# Side-chain edits in a nanobody against a nucleotidyl transferase domain

The starting design was a 121-residue nanobody (VHH) modelled against a polymerase nucleotidyl transferase domain-containing protein from Verrucomicrobiota. Every structure and binding outcome here was computed rather than measured.

Target sequence: MKARRLIREDTLRDPRYPAHKIADQLLPYLRVLVEQFQPHRVILFGSYAYGQPNRDSDVDLLIIKELRQSPLKEAIAIRQAWWPVRKVSASLPFDLLVIDEAGHRERLEHAAGFYDRAVSEGLTLA

Starting binder: QVQLQESGGGLVQAGGSLRLSCAASGRLPSYYKRGWYRQAPGKERELVATIDTEGYTYYADSVRGRFTIARDNAKNTVYLQMNSLNPEDTAVYYCNARVRFLRDLRKIDYWGQGTQVTVSS

Predicted complex (target, then binder):
């Protein structure tokens, strides 16, 4: 079973968004993320979504998925799965935030400014 | 409130090594990233290396394989080991702590005052 429709490559490559500049480098990481961790949603936020990134800018990912372990351990597992990708693509300065649906809903209900912007203006890539 | 203090800079011959240290005072939240940036005369500040709370590291291409970032959580200190230095590594090196508040995703950066590294040929 292919996970083709889980990655919004057209959105990632859209030149309206700064993320298109790193699309080739980012896609291999997204493929591993989607295939191995089956997230409910992956949101790219921050400067690559709605700012002016430079090579020092973080690649900020909000990952909403079923938690099978603590959020910290989930992030560690994702970075470990990404280790082989660093051999075939550029290393990127990722910033990973992993939460479940309940955590996502709770934050939306409490209307924190940066969180609301990340969800509303961010790029849903999977 | 976090205050950062760099040390270990100085003058070194090309091919030599230096180890920079960055001690943090104050309490860092549970999620943060520590890093080193540098600024050469007449150039923009550039990222050199980062290390996060899980130990994930990132290096700029210009230093990959020569520099190593490490942390000592007991001392609340981050190190930058710089090997095979060349004159193009001459710069003021700044340490950074970037705090991400997971509740609302807000970011705050704390910066040190900088330490000079000069590599002579």
């Amino acid at each position: 079973m292919k996970a083709r429709r889980l990655i919004r490559e057209d959105t990632l490559r859209d030149p309206r968004y700064p993320a298109h500049k790193i699309a080739d480098q980012l896609l291999p990481y997204l493929r591993v993320l989607v295939e191995q961790f089956q997230p409910h949603r992956v949101i790219l936020f921050g400067s690559y979504a709605y700012g002016q990134p430079n090579r020092d800018s973080d690649v900020d990912l909000l990952i909403i998925k079923e938690l099978r372990q603590s959020p910290l351990k989930e992030a560690i597992a994702i970075r470990q799965a990404w280790w082989p990708v660093r051999k075939v693509s550029a290393s990127l300065p990722f910033d990973l935030l992993v939460i479940d649906e309940a955590g996502h809903r709770e934050r939306l209900e409490h209307a924190a400014g940066f969180y609301d912007r990340a969800v509303s203006e961010g790029l849903t890539l999977a | 409130q976090v205050q950062l203090q760099e040390s270990g800079g100085g003058l070194v011959q090309a091919g030599g090594s230096l180890r920079l240290s960055c001690a943090a005072s104050g309490r860092l939240p549970s999620y943060y990233k520590r890093g080193w940036y540098r600024q050469a005369p007449g150039k923009e500040r550039e990222l050199v290396a980062t290390i996060d709370t899980e130990g994930y590291t990132y290096y700029a291409d210009s230093v990959r394989g020569r520099f190593t970032i490490a942390r000592d959580n007991a001392k609340n200190t981050v190190y930058l080991q710089m090997n095979s230095l060349n004159p193009e590594d001459t710069a003021v090196y700044y340490c950074n702590a970037r705090v991400r508040f997971l509740r609302d995703l807000r970011k705050i950066d704390y910066w040190g005052q900088g330490t000079q590294v000069t590599v002579s040929s």

Numbering runs sequentially along each chain and follows no antibody scheme.

The binder's CDR3 lay across target Phe45, Leu97, Phe114 and Tyr115. Binder Lys33, Arg98, Arg100 and Lys107 formed salt bridges with an acidic patch of target Asp58, Asp60 and Asp95. CDR2 rested against the target helix carrying Leu72, Ile76 and Arg79, and against the loop from Ser91 to Pro93.

A script made each variant from the best design so far, called the parent.

## The CDR3 arginines

The p.Arg100Tyr variant was predicted to engage the target far less strongly than the parent did. Binder Arg100 had paired with target Asp60 and Asp95 while lying against Phe45 and Leu97. The variant could not be placed reliably. Tyrosine can pack but carries no positive charge, so the missing salt bridges were a likely cause.

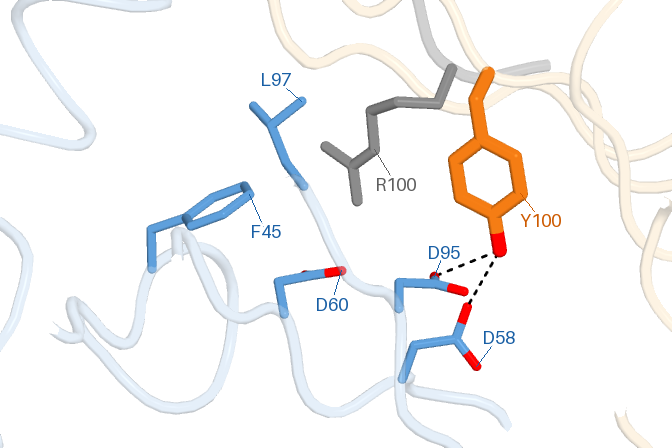
The p.Arg100Tyr edit, with the old side chain in gray, the new one in orange, and target Phe45, Asp58, Asp60, Asp95 and Leu97 in blue. The close-ups each come from a single predicted structure, whose polar contacts are dashed; the text goes by what most predictions agree on, which may be fewer bonds.

The computed effect of p.Arg106Asn was a large drop in affinity. Binder Arg106 had leaned on target Phe114, and the variant had no dependable binding geometry. Short, polar asparagine may cover an aromatic ring poorly, though that contact hardly explained so large a loss.

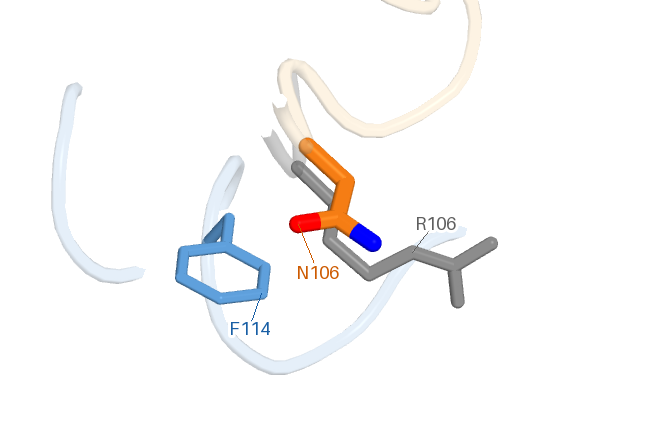
The p.Arg106Asn edit beside target Phe114.

## CDR2 and the target helix

In the binder, p.Tyr56Asp was expected to lower affinity. Binder Tyr56 had rested against target Arg79, whereas the aspartate's placement was uncertain. An acid beside arginine looks attractive, but the result suggested that the ring's packing surface was worth more than a possible charge pair.

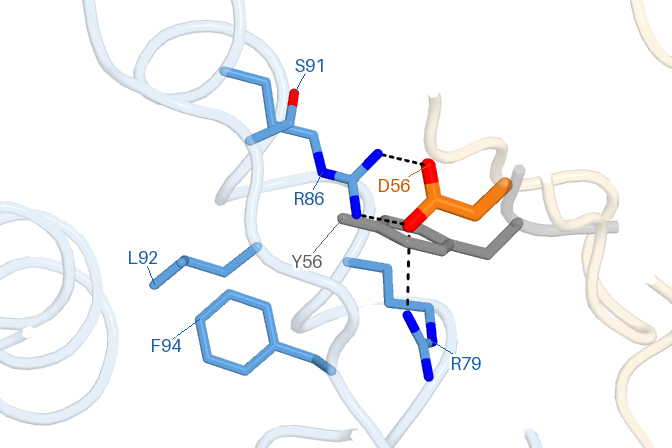
The p.Tyr56Asp edit with target Arg79, Arg86 and Phe94.

Benchmarked against the parent, p.Glu54Ala ranked higher for predicted binding. Binder Glu54 had touched target Leu72 and Ile76, and alanine kept only Ile76. Binder Tyr31 also lost its hydrogen bond to target Asp95. Removing a charge from a hydrophobic surface probably outweighed these losses. This variant became the parent.

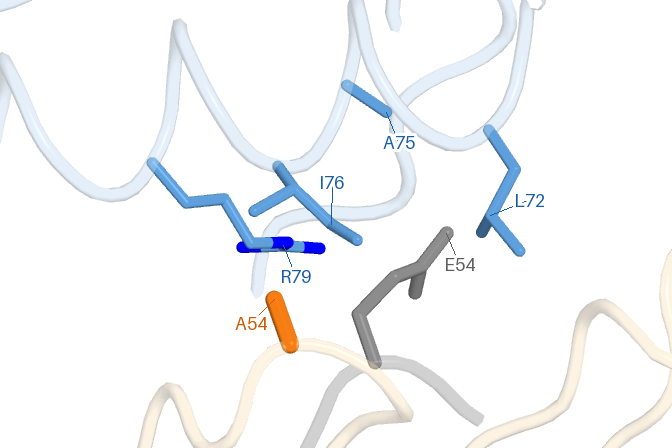
The p.Glu54Ala edit with target Leu72, Ala75, Ile76 and Arg79.

## Contacts across CDR2 and CDR3

In the modelled complex, the variant combining p.Tyr58Leu and p.Leu105Tyr bound far less favorably than the parent. Binder Tyr58 had covered target Ser91, Leu92 and Pro93, while binder Leu105 had nestled among target Phe45, Leu62, Leu97 and Tyr115. No trustworthy arrangement emerged. Poorer loop coverage and crowding of the hydrophobic pocket were both plausible, and could not be separated.

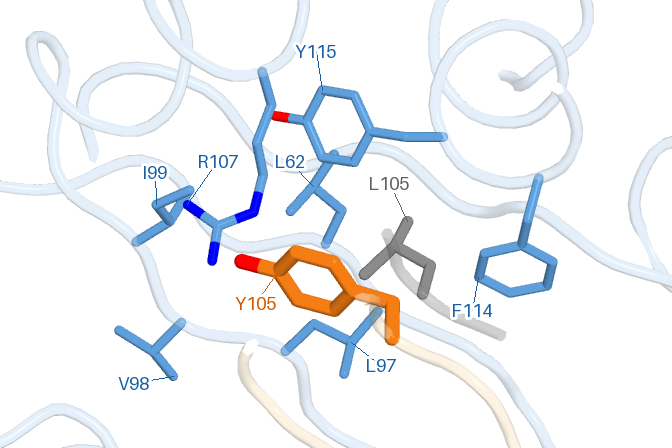
The p.Leu105Tyr edit with target Leu62, Leu97, Phe114 and Tyr115.

With p.Tyr56Ser and p.Arg103Leu, the binder was predicted to grip the target far worse. Binder Tyr56 had contacted target Arg79, and the backbone of binder Arg103 had hydrogen-bonded to target Arg107. The variant's position remained unresolved. Losing the ring may have hurt again, but either edit could have contributed.

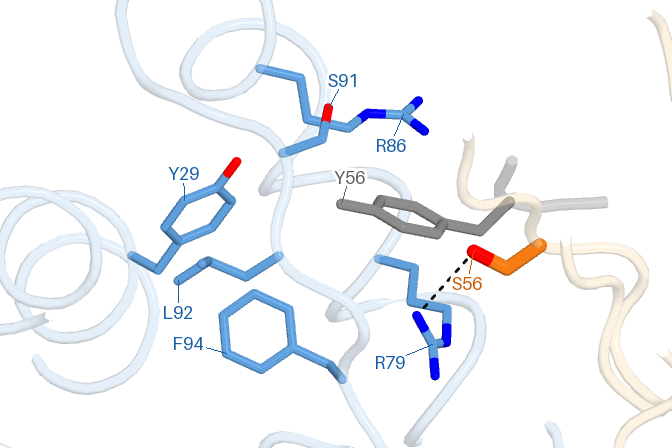
The p.Tyr56Ser edit with target Tyr29, Arg79, Arg86 and Phe94.

The variant carrying p.Tyr56Ala and p.Leu102Phe was computed to engage the target less strongly than the parent did. Binder Ala56 only grazed target Arg79. Binder Phe102 preserved leucine's packing against target Leu97 and its backbone hydrogen bond to target Arg107. The contacts pointed toward position 56, although neither edit was tested alone.

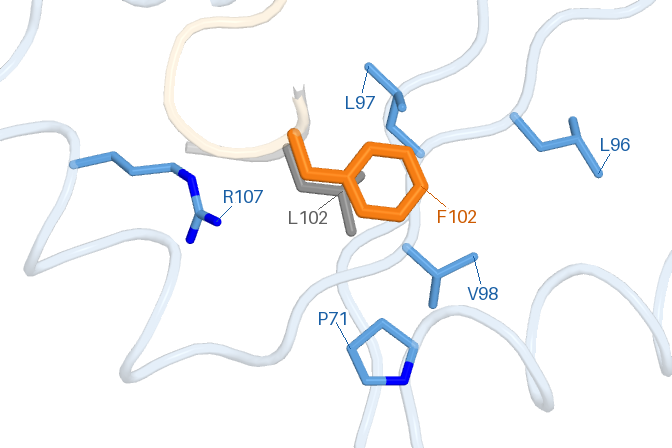
The p.Leu102Phe edit with target Pro71, Leu97 and Arg107.

## CDR1 and CDR2 along the helical face

The predicted effect of p.Ala54Pro was to keep affinity about unchanged. Binder Ala54 had contacted target Ile76, and proline reached Leu72 and Ala75 as well. Binder Thr53 also settled against target Leu72. The extra contacts brought no clear benefit, so alanine stayed.

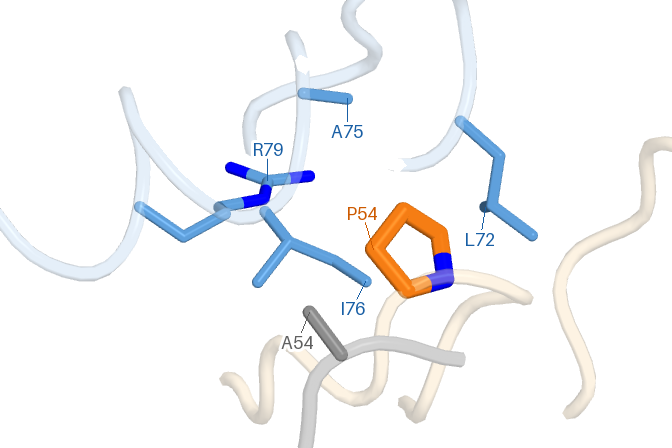
The p.Ala54Pro edit with target Leu72, Ala75 and Ile76.

Together, p.Tyr31Val and p.Thr57Val were expected to leave affinity roughly intact. Binder Tyr31 had touched target Leu72 and hydrogen-bonded to the Leu96 backbone, while its replacement made no lasting contact. At binder position 57, a backbone hydrogen bond to target Arg86 gave way to a faint touch. A salt bridge gained between binder Lys107 and target Asp58 may have compensated. Neither edit was kept.

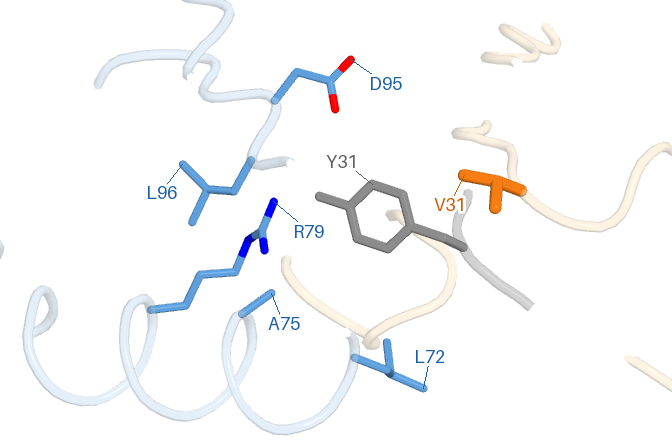
The p.Tyr31Val edit with target Leu72, Asp95 and Leu96.

Compared with the parent, p.Tyr56Trp ranked higher for predicted binding. Where tyrosine had packed only against target Arg79, tryptophan also reached Tyr29, Trp82, Trp83, Arg86 and Phe94, and hydrogen-bonded to Ser91 and the Leu92 backbone. Binder Tyr31 gained packing against target Pro71 and hydrogen bonds to the backbones of Pro71 and Leu72. The larger indole apparently filled a recess lined with aromatic rings and arginines, consistent with the losses in variants carrying small residues here. The edit was carried forward.

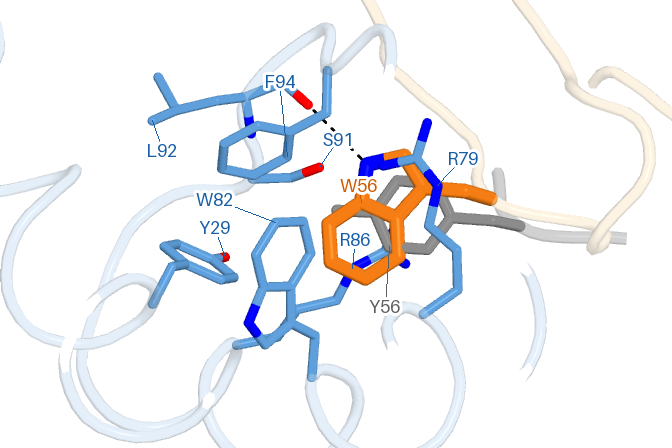
The p.Tyr56Trp edit with target Tyr29, Arg79, Trp82, Arg86, Ser91, Leu92 and Phe94.

## The hydrophobic pocket under CDR3

In the computed complex, p.Leu105Ala bound less favorably than the parent. Binder Leu105 had fitted against target Phe45, Leu62, Leu97 and Tyr115, whereas alanine merely brushed Leu97, Phe114 and Tyr115. Binder Lys107 gained a salt bridge to target Asp60, and binder Tyr31 lost its packing against target Leu97. Alanine probably left the pocket underfilled.

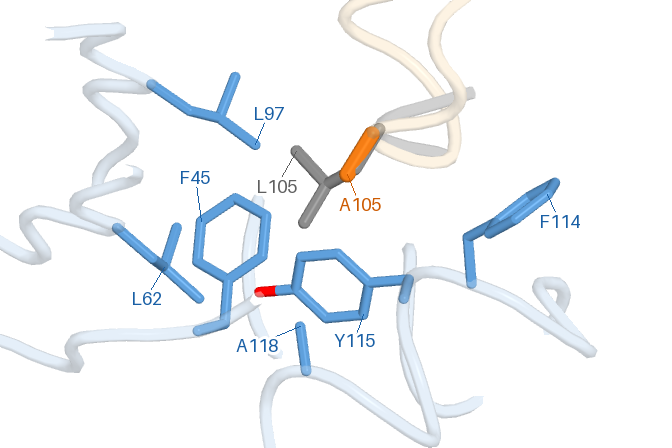
The p.Leu105Ala edit with target Phe45, Leu62, Leu97 and Tyr115.

With p.Leu105Glu, the binder's predicted grip was far worse. Leucine's fit in that pocket gave way to a complex that could not be modelled with confidence. Burying a carboxylate among nonpolar side chains is costly, which may explain why glutamate fared worse than alanine.

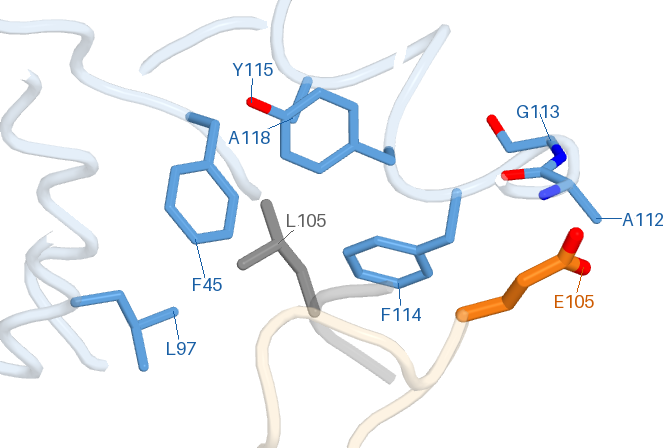
The p.Leu105Glu variant laid onto the parent's pose, with target Phe45, Leu97, Phe114 and Tyr115.

## CDR2 and its neighbours

The variant with p.Tyr31Phe and p.Trp56Gly was predicted to engage the target far less strongly than the parent did. Binder Phe31 held none of tyrosine's contacts with target Pro71, Leu72 and Leu97. Glycine reduced tryptophan's broad network to a marginal contact with target Arg79. Neighbouring CDR2 residues lost contacts too, although binder Tyr32 and Lys107 picked up target Asp95 and Asp60, respectively. Emptying the recess was a plausible cause, but the edits were not separated.

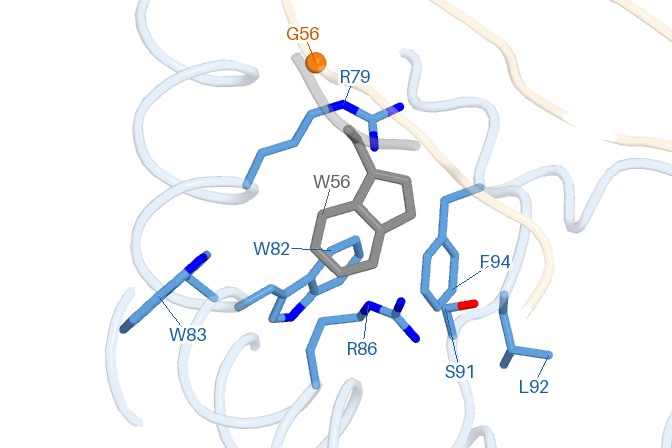
The p.Trp56Gly edit with target Arg79, Trp82, Trp83, Arg86 and Phe94.

The computed effect of p.Thr57Glu was little change in affinity. Both residues hydrogen-bonded to target Arg86 and Ser91 through their own backbone, which may explain the tolerance. Binder Tyr58 lost a hydrogen bond to the backbone of target Arg55. The parent was retained.

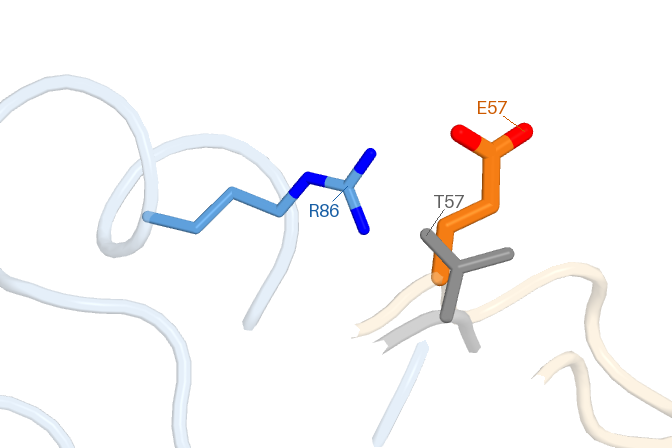
The p.Thr57Glu edit beside target Arg86.

Combining p.Thr53Tyr with p.Thr57Glu was expected to raise affinity greatly. Binder Thr53 had scarcely reached target Leu72, whereas tyrosine lay across Leu72, Ala75 and Ile76 and hydrogen-bonded to the Leu96 backbone. Binder Glu57 kept the backbone bond to target Ser91 but not to Arg86, and binder Tyr31 let go of target Pro71. Because p.Thr57Glu alone had been about neutral in this parent, the gain most likely came from tyrosine covering the hydrophobic helix face. Both edits were carried forward.

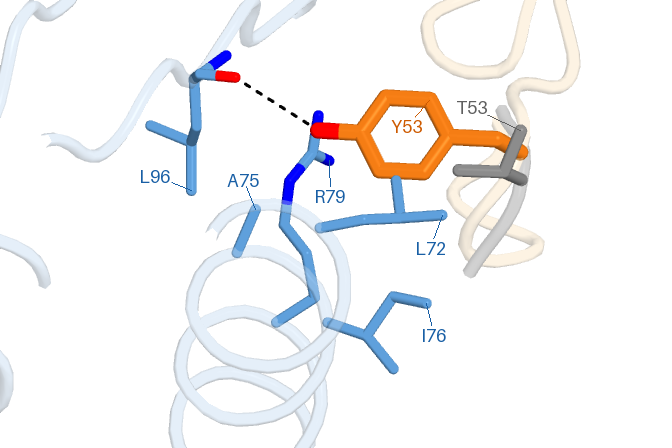
The p.Thr53Tyr edit with target Leu72, Ala75, Ile76 and Leu96.

## CDR3 beside the target's aromatic pair

Set against the parent, the variant with p.Leu105Ile and p.Arg106Val ranked lower for predicted binding. Isoleucine kept target Phe45, Leu97 and Tyr115 but traded Leu62 for Phe114. Valine packed against target Phe114, which arginine had only skimmed in this parent. Binder Lys107 gained salt bridges to target Asp60 and Asp95, while binder Tyr31, Tyr53 and Arg100 lost contacts. Branching close to the backbone may have shifted the loop's fit, though neither edit could be singled out.

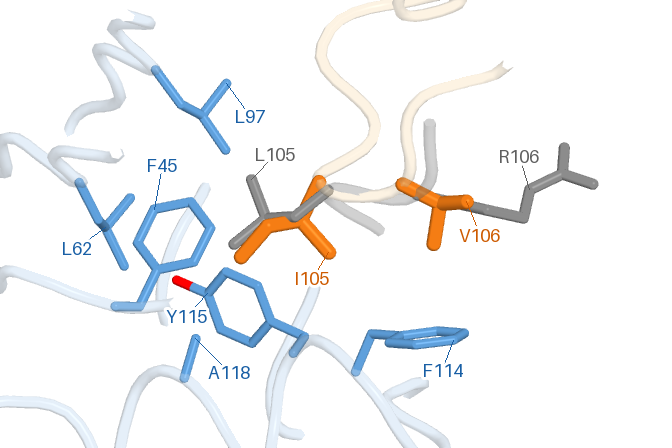
The p.Leu105Ile and p.Arg106Val edits with target Phe45, Leu62, Leu97, Phe114 and Tyr115.

## The whole interface

The best design carried p.Thr53Tyr, p.Glu54Ala, p.Tyr56Trp and p.Thr57Glu. It ranked far above the start for predicted binding, with a confidently modelled interface.

Final binder: QVQLQESGGGLVQAGGSLRLSCAASGRLPSYYKRGWYRQAPGKERELVATIDYAGWEYYADSVRGRFTIARDNAKNTVYLQMNSLNPEDTAVYYCNARVRFLRDLRKIDYWGQGTQVTVSS

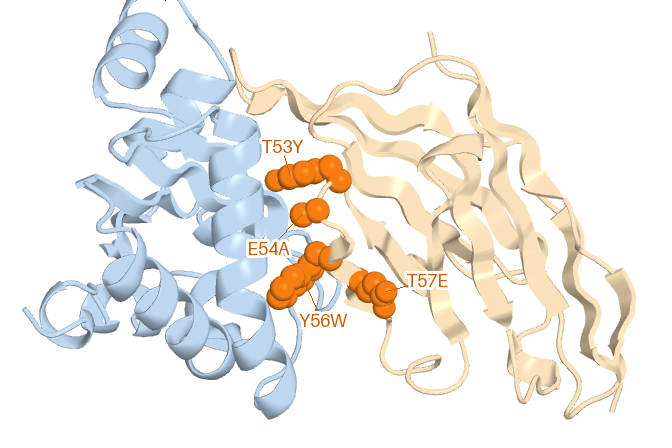
The final complex, with the target in pale blue, the binder in pale orange, and side chains that differ from the start as orange spheres.

The predictions favored large aromatics in CDR2: tyrosine at binder position 53 to cover the target helix, and tryptophan at 56 to fill the recess beside target Arg79. Between them, position 54 suited compact, uncharged alanine or proline. Positions 31 and 57 appeared more tolerant.

In CDR3, they favored keeping binder Arg100 against the acidic patch, Leu105 in the hydrophobic pocket and, for less clear reasons, Arg106. They argued against small side chains at 56, glutamate at 54, tyrosine in place of the charge at 100, asparagine at 106, and shrinking or charging the side chain at 105.